The antibody Fv described here covers a mostly helical, highly charged surface on a DUF1488 domain-containing protein from Rhodobacterales. Acidic and basic side chains mingle along the helix, with an arginine-rich loop beyond it and the target's N-terminus nearby. All structures and binding effects below are computed, not measured.

Target sequence: MDIRGRDPETECYRVTLTVDGRTVTALVPERLAADTRLIGSRPSHQEAYVWMAEKQDKIEAAITQLARGTRRPRAPYDQIVLIEER

Starting design: VH: EVQLQQSGAELVKAGASVKLSCPASGLDITDYFIHWVKQRPEQGLEWIGRIYTDSGDTKFDPKFQGKATITADTSSNTAYLQLSSLTSEDTAVYYCARRKVGGFAYWGQGTTLTVSS VL: DIQMTQSSSSFSVSLGDRVTITCKATEDISNKFAWYQQKPGSAPRLLISGFSISLTGVPSRFSGSGSGKDYTLSITSLQTEDVATYYCQQAYIDSSTFGGGTKLEIK

Predicted complex (target, then binder):
């Protein structure tokens, strides 16, 4: 996956992934990184980036399941949503 | 501490099948893809395939379609590689690996398979 | 299928050299790449990936760069322990391909 940047309005990171030859864009809530760290403030960009790198397999599996419609991702990765970009 | 502790060396005759194991510790295997990599003596690395152990979903390099089967047993936290119809070309070290930070950060120590005629 | 071509199969190098190893993909892989070091008798070791995160135990003299189809591994001030074979990889989840390897030898 490619981490494209933070969207401050949604408090998510934009992530792109190639699934079955096409580019899929997802929003990954930054709050998911806080669930694996000390809770008390929002994660820094570096903390979120490290968390996404550590959980890469789970995030990509969730995006792939959503893109293929095969099954719903397990919590907390069920908070990831696909978006359409122009 | 994450460890992929592969089974020991195997000596198997041509035409037979073998099943190599990759037990994991320090992680729940259902959270990850487990990859298998082949390395023949004095040769480079060849990606065989991978499994997403939560769903059982597999993908293989076309060169290994019909040769390799990848499975997992979540109750024992172990991934498996099965190779069928063994030939001398299957003599190699076989690694299991897990991706982290965009690359295979965790490797098993490798299982040496020797195929005798 | 994406193929990865390393520019040389071997380099003769001297201690203290700056070494650059290049890898070319047949398609744009969008930084989905990795570099590995392998010594005889051992599993490969991840040195660099597209996440640009420091890996524990990897000396700072190793660096990676590139984009699109072209990727490089640089070793500044080569040391004795850097004598090994180096592999590039395209690291997609549903397919992966390694380069043929580049062996560093002390001249």
């Amino acid at each position: 996956m490619d981490i494209r940047g933070r969207d401050p309005e949604t408090e998510c990171y934009r992530v792109t992934l190639t699934v079955d030859g096409r580019t899929v864009t997802a929003l990954v809530p930054e709050r998911l990184a806080a669930d694996t760290r000390l809770i008390g403030s929002r994660p820094s960009h570096q903390e979120a980036y490290v968390w996404m790198a550590e959980k890469q397999d789970k995030i990509e599996a969730a995006i792939t399941q959503l893109a293929r419609g095969t099954r719903r991702p397990r919590a907390p990765y069920d908070q990831i949503v696909l978006i359409e970009e122009r | 501490e994450v460890q992929l502790q592969q089974s020991g060396a195997e000596l198997v005759k041509a035409g037979a099948s073998v099943k190599l194991s990759c037990p994991a510790s320090g992680l729940d295997i259902t959270d990850y893809f487990i990859h298998w990599v082949k390395q023949r003596p004095e040769q480079g690395l060849e990606w065989i395939g991978r499994i997403y152990t939560d769903s059982g979903d597999t993908k293989f390099d076309p060169k290994f379609q019909g040769k390799a089967t990848i499975t997992a047993d979540t109750s024992s936290n172990t991934a498996y590689l099965q190779l069928s119809s063994l030939t001398s070309e299957d003599t190699a070290v076989y690694y299991c690996a897990r991706r982290k930070v965009g690359g295979f950060a965790y490797w098993g120590q490798g299982t040496t398979l020797t195929v005798s005629s | 299928d994406i193929q990865m071509t390393q520019s040389s199969s071997s380099f003769s190098v001297s201690l203290g050299d700056r070494v650059t190893i290049t890898c070319k993909a047949t398609e744009d892989i969008s930084n989905k790449f990795a570099w590995y070091q392998q010594k005889p008798g051992s599993a490969p070791r991840l040195l660099i990936s597209g996440f640009s995160i420091s890996l524990t135990g990897v000396p700072s003299r190793f660096s990676g760069s590139g984009s699109g189809k072209d990727y490089t591994l640089s070793i500044t001030s080569l040391q004795t322990e850097d004598v090994a074979t180096y592999y590039c990889q395209q690291a997609y989840i549903d397919s992966s391909t390694f380069g043929g390897g580049t062996k560093l030898e002390i001249k």

Numbering runs sequentially along each chain, without an antibody numbering scheme. Binder residues are marked VH or VL, and the residues they contact belong to the target.

## Candidate 1: Across the VL loops

What does VL S30->G + F51->A + D94->E do, with one replacement in each CDR?

Prediction: Affinity is lower. In the starting design, VL F51 lies against target M1, I3, Y49, A53 and Q56, VL D94 forms a salt bridge with R68, and VL S30 grazes D2. The candidate has no reliable pose. Losing the phenyl ring from a largely hydrophobic patch is a plausible cause, though that replacement is not tested alone.

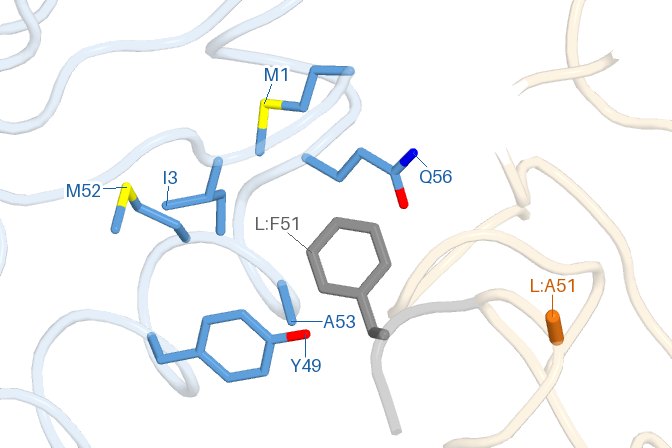
VL F51->A on the earlier pose near target M1, I3, Y49, A53 and Q56, with the old side chain gray, the new one orange and the target blue. Each close-up shows one of several predicted models, with close polar atoms joined by dashes; some don't hold up in repeat predictions, and the text doesn't count them.

## Candidate 2: VH aromatics and an aspartate

How does VH Y32->W + Y52->F + D54->L fare in CDR-H1 and CDR-H2?

Prediction: The modelled interaction gets much weaker. VH Y32 rests on target D57 and VH Y52 on A61, while VH D54 pairs with R71 and R74. Leucine cannot form those salt bridges, but the aromatic replacements may also matter, and the new complex is too uncertain to tell.

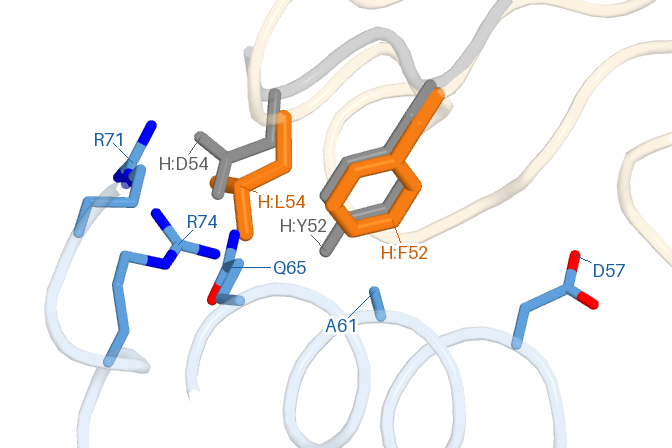
VH D54->L and Y52->F on the earlier pose, with target D57, A61, R71 and R74.

## Candidate 3: The VL rim

Does VL S30->G + S52->L + Y92->K, again spanning the three CDRs, make a difference?

Prediction: Affinity is about the same. The original residues only brush target D2, Y49 and T18, respectively, and their replacements make no lasting contact. VH V101 gains packing against E54, to no net benefit. The starting design stays in place.

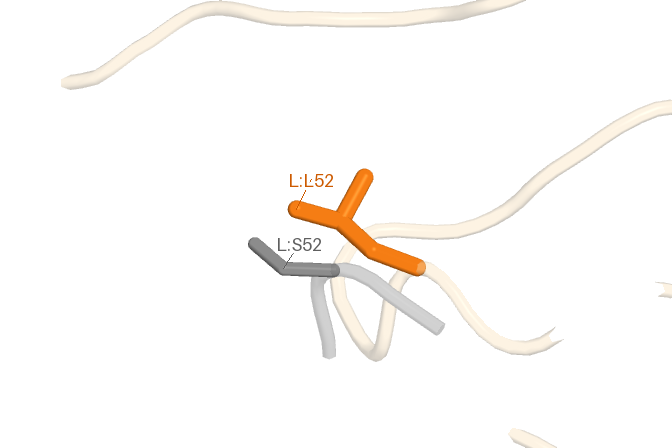
VL S52->L, with no target residue close enough to draw.

## Candidate 4: Two rings in VH

What follows from VH F33->D + Y52->W, in CDR-H1 and CDR-H2?

Prediction: A large loss, with no dependable pose. VH F33 packs against target D57 and A61 and makes a backbone hydrogen bond to D57, and VH Y52 also leans on A61. Aspartate would put a negative charge beside D57, and tryptophan may crowd the helix. Either could contribute.

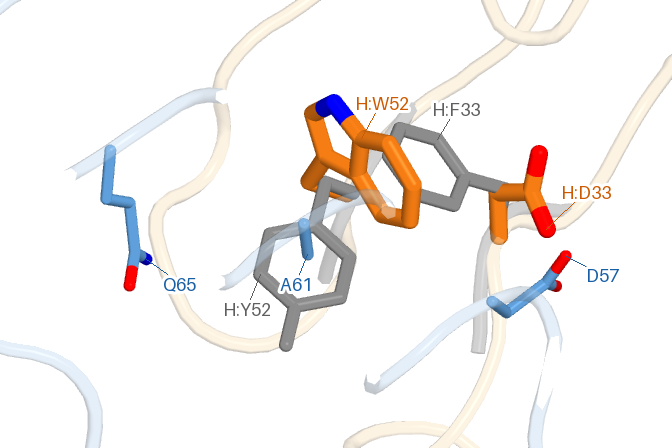
VH Y52->W and F33->D on the earlier pose, beside target D57, A61 and Q65.

## Candidate 5: A longer acid in CDR-L3

What does VL D94->E do alone?

Prediction: Binding is essentially unchanged. The glutamate does not keep the salt bridge to target R68. Elsewhere, VL K32 gains packing on D2 and VH Y32 loses it on D57. The bridge seems dispensable, which strengthens the suspicion that VL F51->A drove the loss in candidate 1.

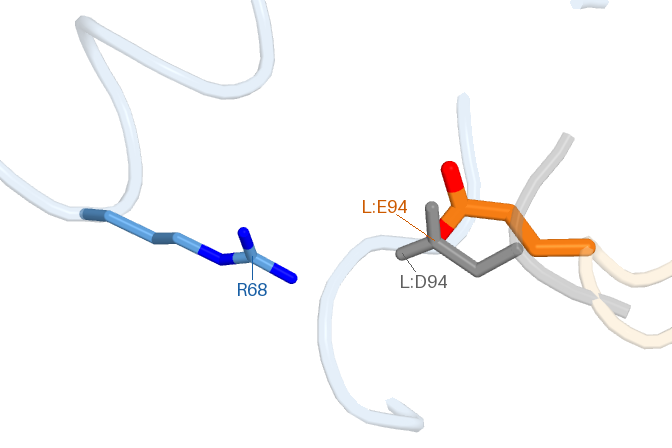
VL D94->E beside target R68.

## Candidate 6: Smaller hydrophobic side chains

How does VH Y52->L in CDR-H2 + VL I93->V in CDR-L3 compare?

Prediction: The candidate is inferior by the score. VH Y52 covers target A61, and VL I93 rests against E60. Both replacements are smaller and may fit the helix less snugly, but without a trustworthy pose that remains an inference.

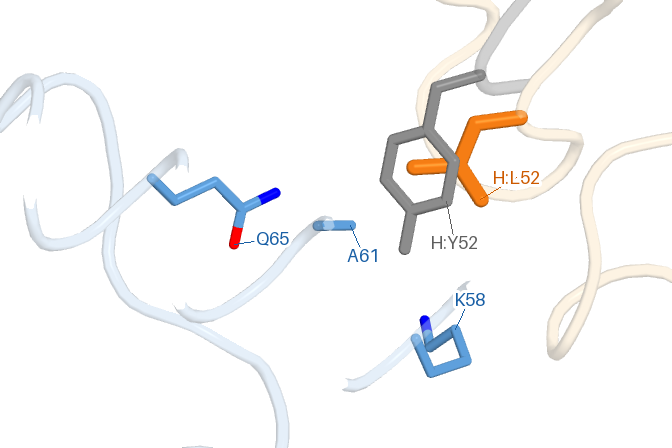
VH Y52->L near target K58, A61 and Q65.

## Candidate 7: Two acids and a ring

What happens with VH D31->L + F33->I + D54->E, across CDR-H1 and CDR-H2?

Prediction: The candidate binds far more weakly, and its placement is uncertain. Leucine removes the charge that pairs VH D31 with target K58. Isoleucine replaces the flat ring over D57 and A61 with a branched chain. Glutamate keeps the charge facing R71 and R74 but extends its reach. Their separate costs are unknown.

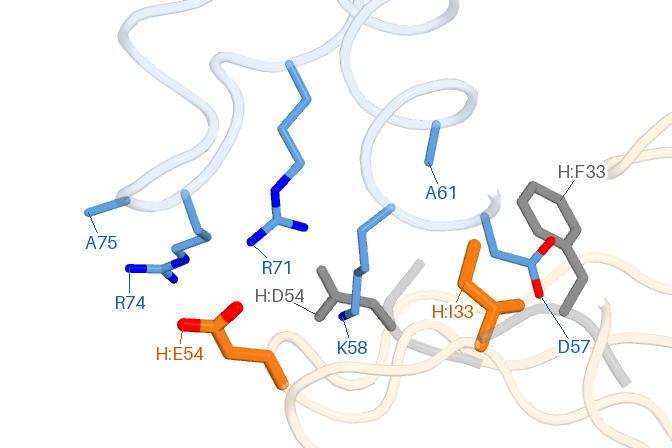
VH F33->I and D54->E with target D57, K58, A61, R71 and R74.

## Candidate 8: Bulk in CDR-L1

Does VL S30->I change anything?

Prediction: Affinity holds level. Serine only skims target D2, and isoleucine finds no steady partner, so the extra hydrophobic surface apparently goes unused.

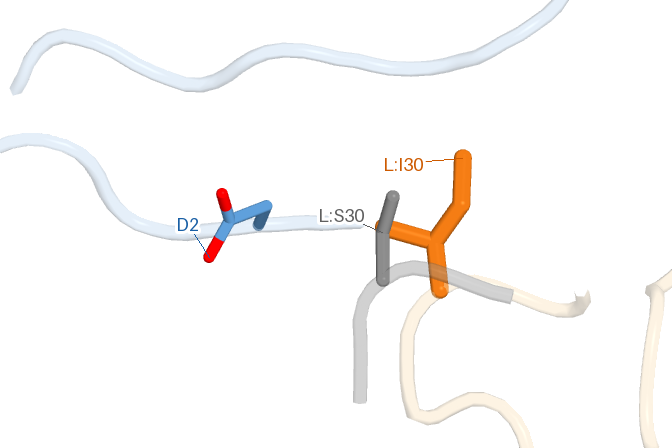
VL S30->I near target D2.

## Candidate 9: Both CDR2 loops

What comes of VH D54->S + VL G50->L?

Prediction: A large loss. Serine lacks the charge that ties VH D54 to target R71 and R74. VL G50 sits just within reach of Y49, where leucine could clash or distort the loop. No clear pose emerges to distinguish these explanations.

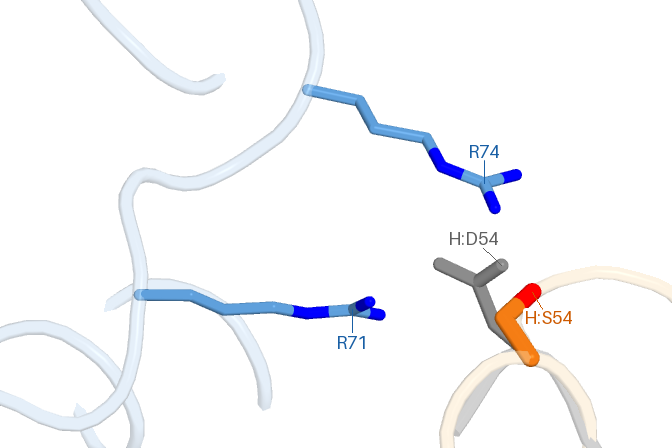
VH D54->S with target R71 and R74.

## Candidate 10: Charge reversal in CDR-H3

How does the design respond to VH R99->E?

Prediction: Affinity is much lower. The arginine packs against target Q56 and forms salt bridges with D57 and E60, about a helical turn apart. The candidate cannot be placed with confidence, probably because glutamate turns attraction to this acidic pair into repulsion.

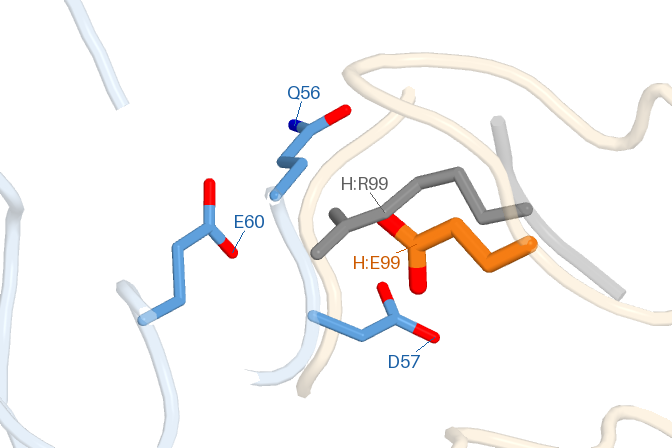
VH R99->E on the earlier pose, facing target Q56, D57 and E60.

## Candidate 11: Moving a methyl group

What is the effect of VH S55->T in CDR-H2 + VL A91->G in CDR-L3?

Prediction: The modelled interaction gets stronger. Where serine only grazes target R71, threonine packs against it, plausibly through its added methyl group. VL position 91 has no steady contact either way. Meanwhile, VH Y32 loses its packing on D57, and VL D94 comes near the like-charged D20. The new packing may explain the gain, but the glycine could contribute. Both replacements carry forward into the best design so far.

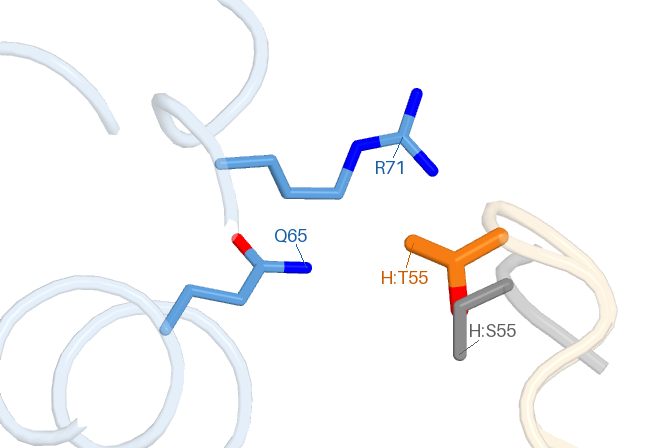
VH S55->T beside target Q65 and R71.

## Candidate 12: Threonine and glutamate in VH

How does VH F33->T + D54->E fare on this background?

Prediction: It is far inferior by the score, with no settled pose. VH D54 now bridges target K58 and R74 and packs against R74, an arrangement a longer acid might upset. Threonine would also cover much less of D57 and A61 than VH F33 does.

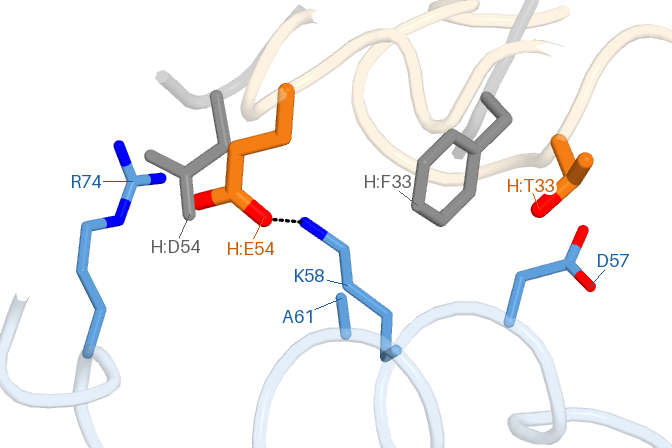
VH D54->E and F33->T with target D57, K58, A61 and R74.

## Candidate 13: Methionine in CDR-H1

What about VH F33->M by itself?

Prediction: Binding is much weaker, and the pose becomes unreliable. Methionine is hydrophobic and fairly large, but flexible. Its failure to substitute suggests that target D57 and A61 suit a rigid, flat ring, consistent with the losses in candidates carrying aspartate, isoleucine or threonine here.

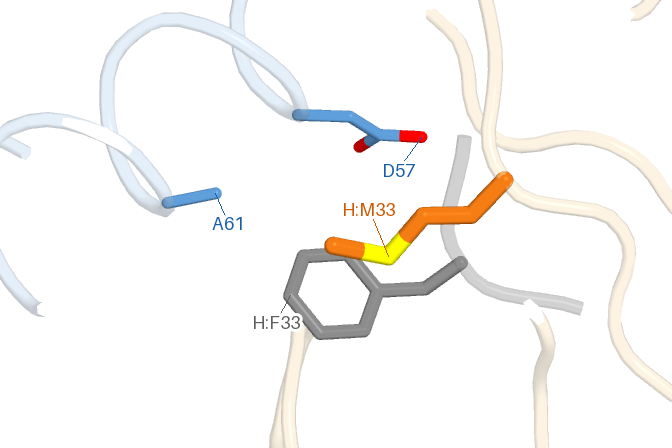
VH F33->M next to target D57 and A61.

## Candidate 14: An amide in CDR-H3

What does VH G102->N do?

Prediction: The candidate binds more tightly. The glycine's backbone hydrogen bond to target Q56 disappears and neighboring VH V101 makes one instead, while the asparagine has no steady contact. Also lost are the VH Y52 hydrogen bond to K58, the VH K100 salt bridge with E54 and VL F51 packing on Y49. These contacts do not explain the gain. The replacement joins the best design so far.

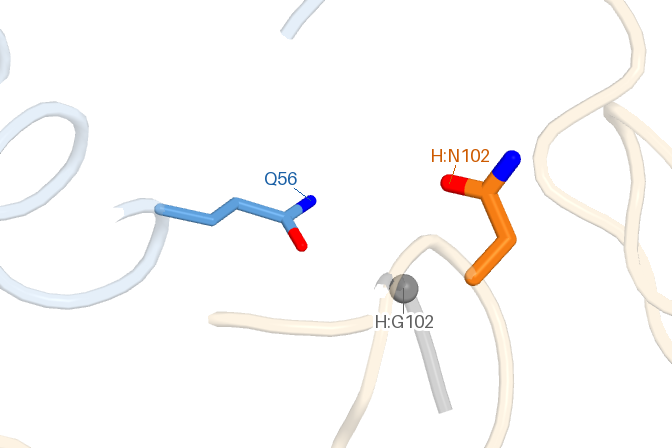
VH G102->N beside target Q56.

## Candidate 15: A trim in CDR-L1

Does VL I29->V matter?

Prediction: There is no appreciable change. Neither residue makes steady contact with the target. VH N102 gains a hydrogen bond to Q56 while VL K32 loses its salt bridge with D2, and the replacement is not kept.

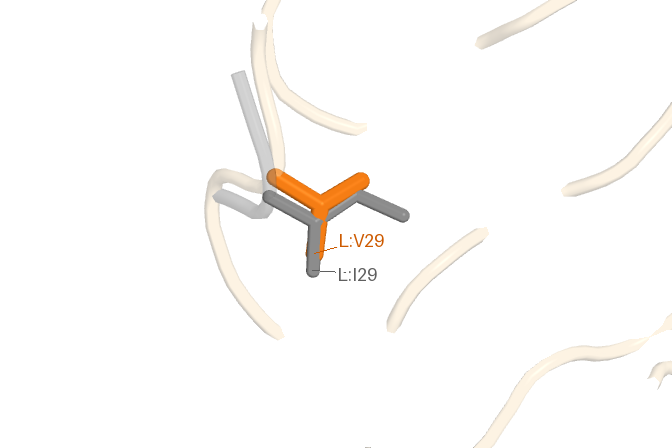
VL I29->V, with no target residue near enough to show.

## Candidate 16: Small polar residues

What results from VH T53->S + VL N31->T + VL Y92->N, in CDR-H2, CDR-L1 and CDR-L3?

Prediction: Affinity is higher. VH position 53 and VL position 31 have no steady contact before or after. VL Y92 brushes target T18 and E60, and asparagine brushes only T18. The gains appear elsewhere: VH D31 pairs with K58, VH Y52 hydrogen bonds to K58, and VH K100 pairs with E54. The loops may be settling better against the helix, though no single replacement can take the credit. All three enter the best design so far.

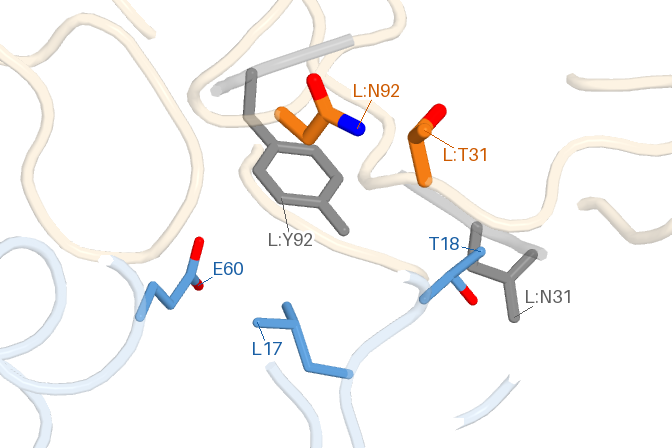
VL Y92->N and N31->T, with target L17, T18 and E60.

## Candidate 17: CDR-H1 and CDR-H3 together

How does VH D31->I + R99->K + N102->H compare?

Prediction: A large loss. In the best design so far, VH D31 pairs with target K55 and K58, VH R99 pairs with D57 and E60, and VH N102 hydrogen bonds to Q56. Isoleucine removes a charge, lysine lacks arginine's broad hydrogen-bonding group, and histidine is bulkier than asparagine. With no credible pose, the cause stays unresolved. The replacements are dropped.

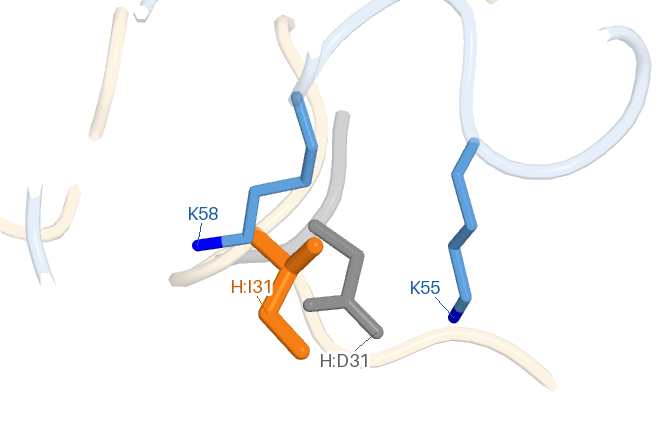
VH D31->I on the earlier pose, near target K55 and K58.

## What the target wants

The best design overall is candidate 16, carrying VH T53->S + S55->T + G102->N and VL N31->T + A91->G + Y92->N. It is predicted to bind far more tightly than the start, and its interface is modelled with confidence.

Final design: VH: EVQLQQSGAELVKAGASVKLSCPASGLDITDYFIHWVKQRPEQGLEWIGRIYSDTGDTKFDPKFQGKATITADTSSNTAYLQLSSLTSEDTAVYYCARRKVNGFAYWGQGTTLTVSS VL: DIQMTQSSSSFSVSLGDRVTITCKATEDISTKFAWYQQKPGSAPRLLISGFSISLTGVPSRFSGSGSGKDYTLSITSLQTEDVATYYCQQGNIDSSTFGGGTKLEIK

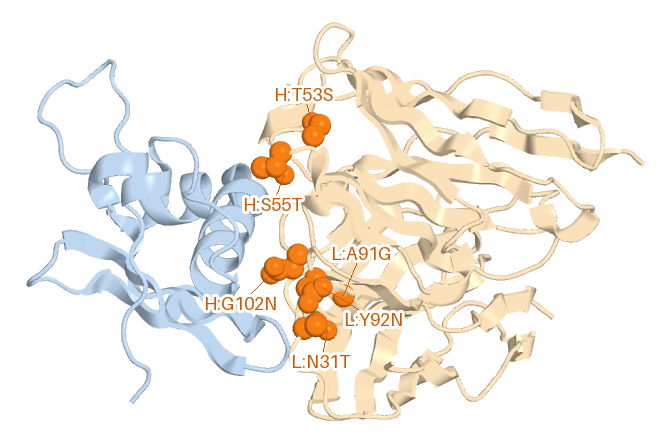
The final complex, with the target pale blue, the binder pale orange and side chains that differ from the start as orange spheres.

The predictions favor a binder that holds the helix mainly through VH. The clearest requirements, each supported by a single replacement, are phenylalanine at VH 33, over target D57 and A61, and a positive side chain at VH 99, where arginine meets D57 and E60. Asparagine is preferred to glycine at VH 102, beside Q56.

Evidence from combined replacements favors aspartate at VH 31 and 54, facing target K55, K58 and R74, tyrosine at VH 52, against K58 and A61, and threonine at VH 55, against R71. VL F51 is probably worth keeping, although its packing does not persist in the final model.

VL 29, 30, 52 and 94 tolerate the replacements tried without predicted benefit. The changes to avoid are removing the ring at VH 33, putting an acid opposite target D57 and E60, and, less certainly, neutralizing the VH aspartates that face the basic residues.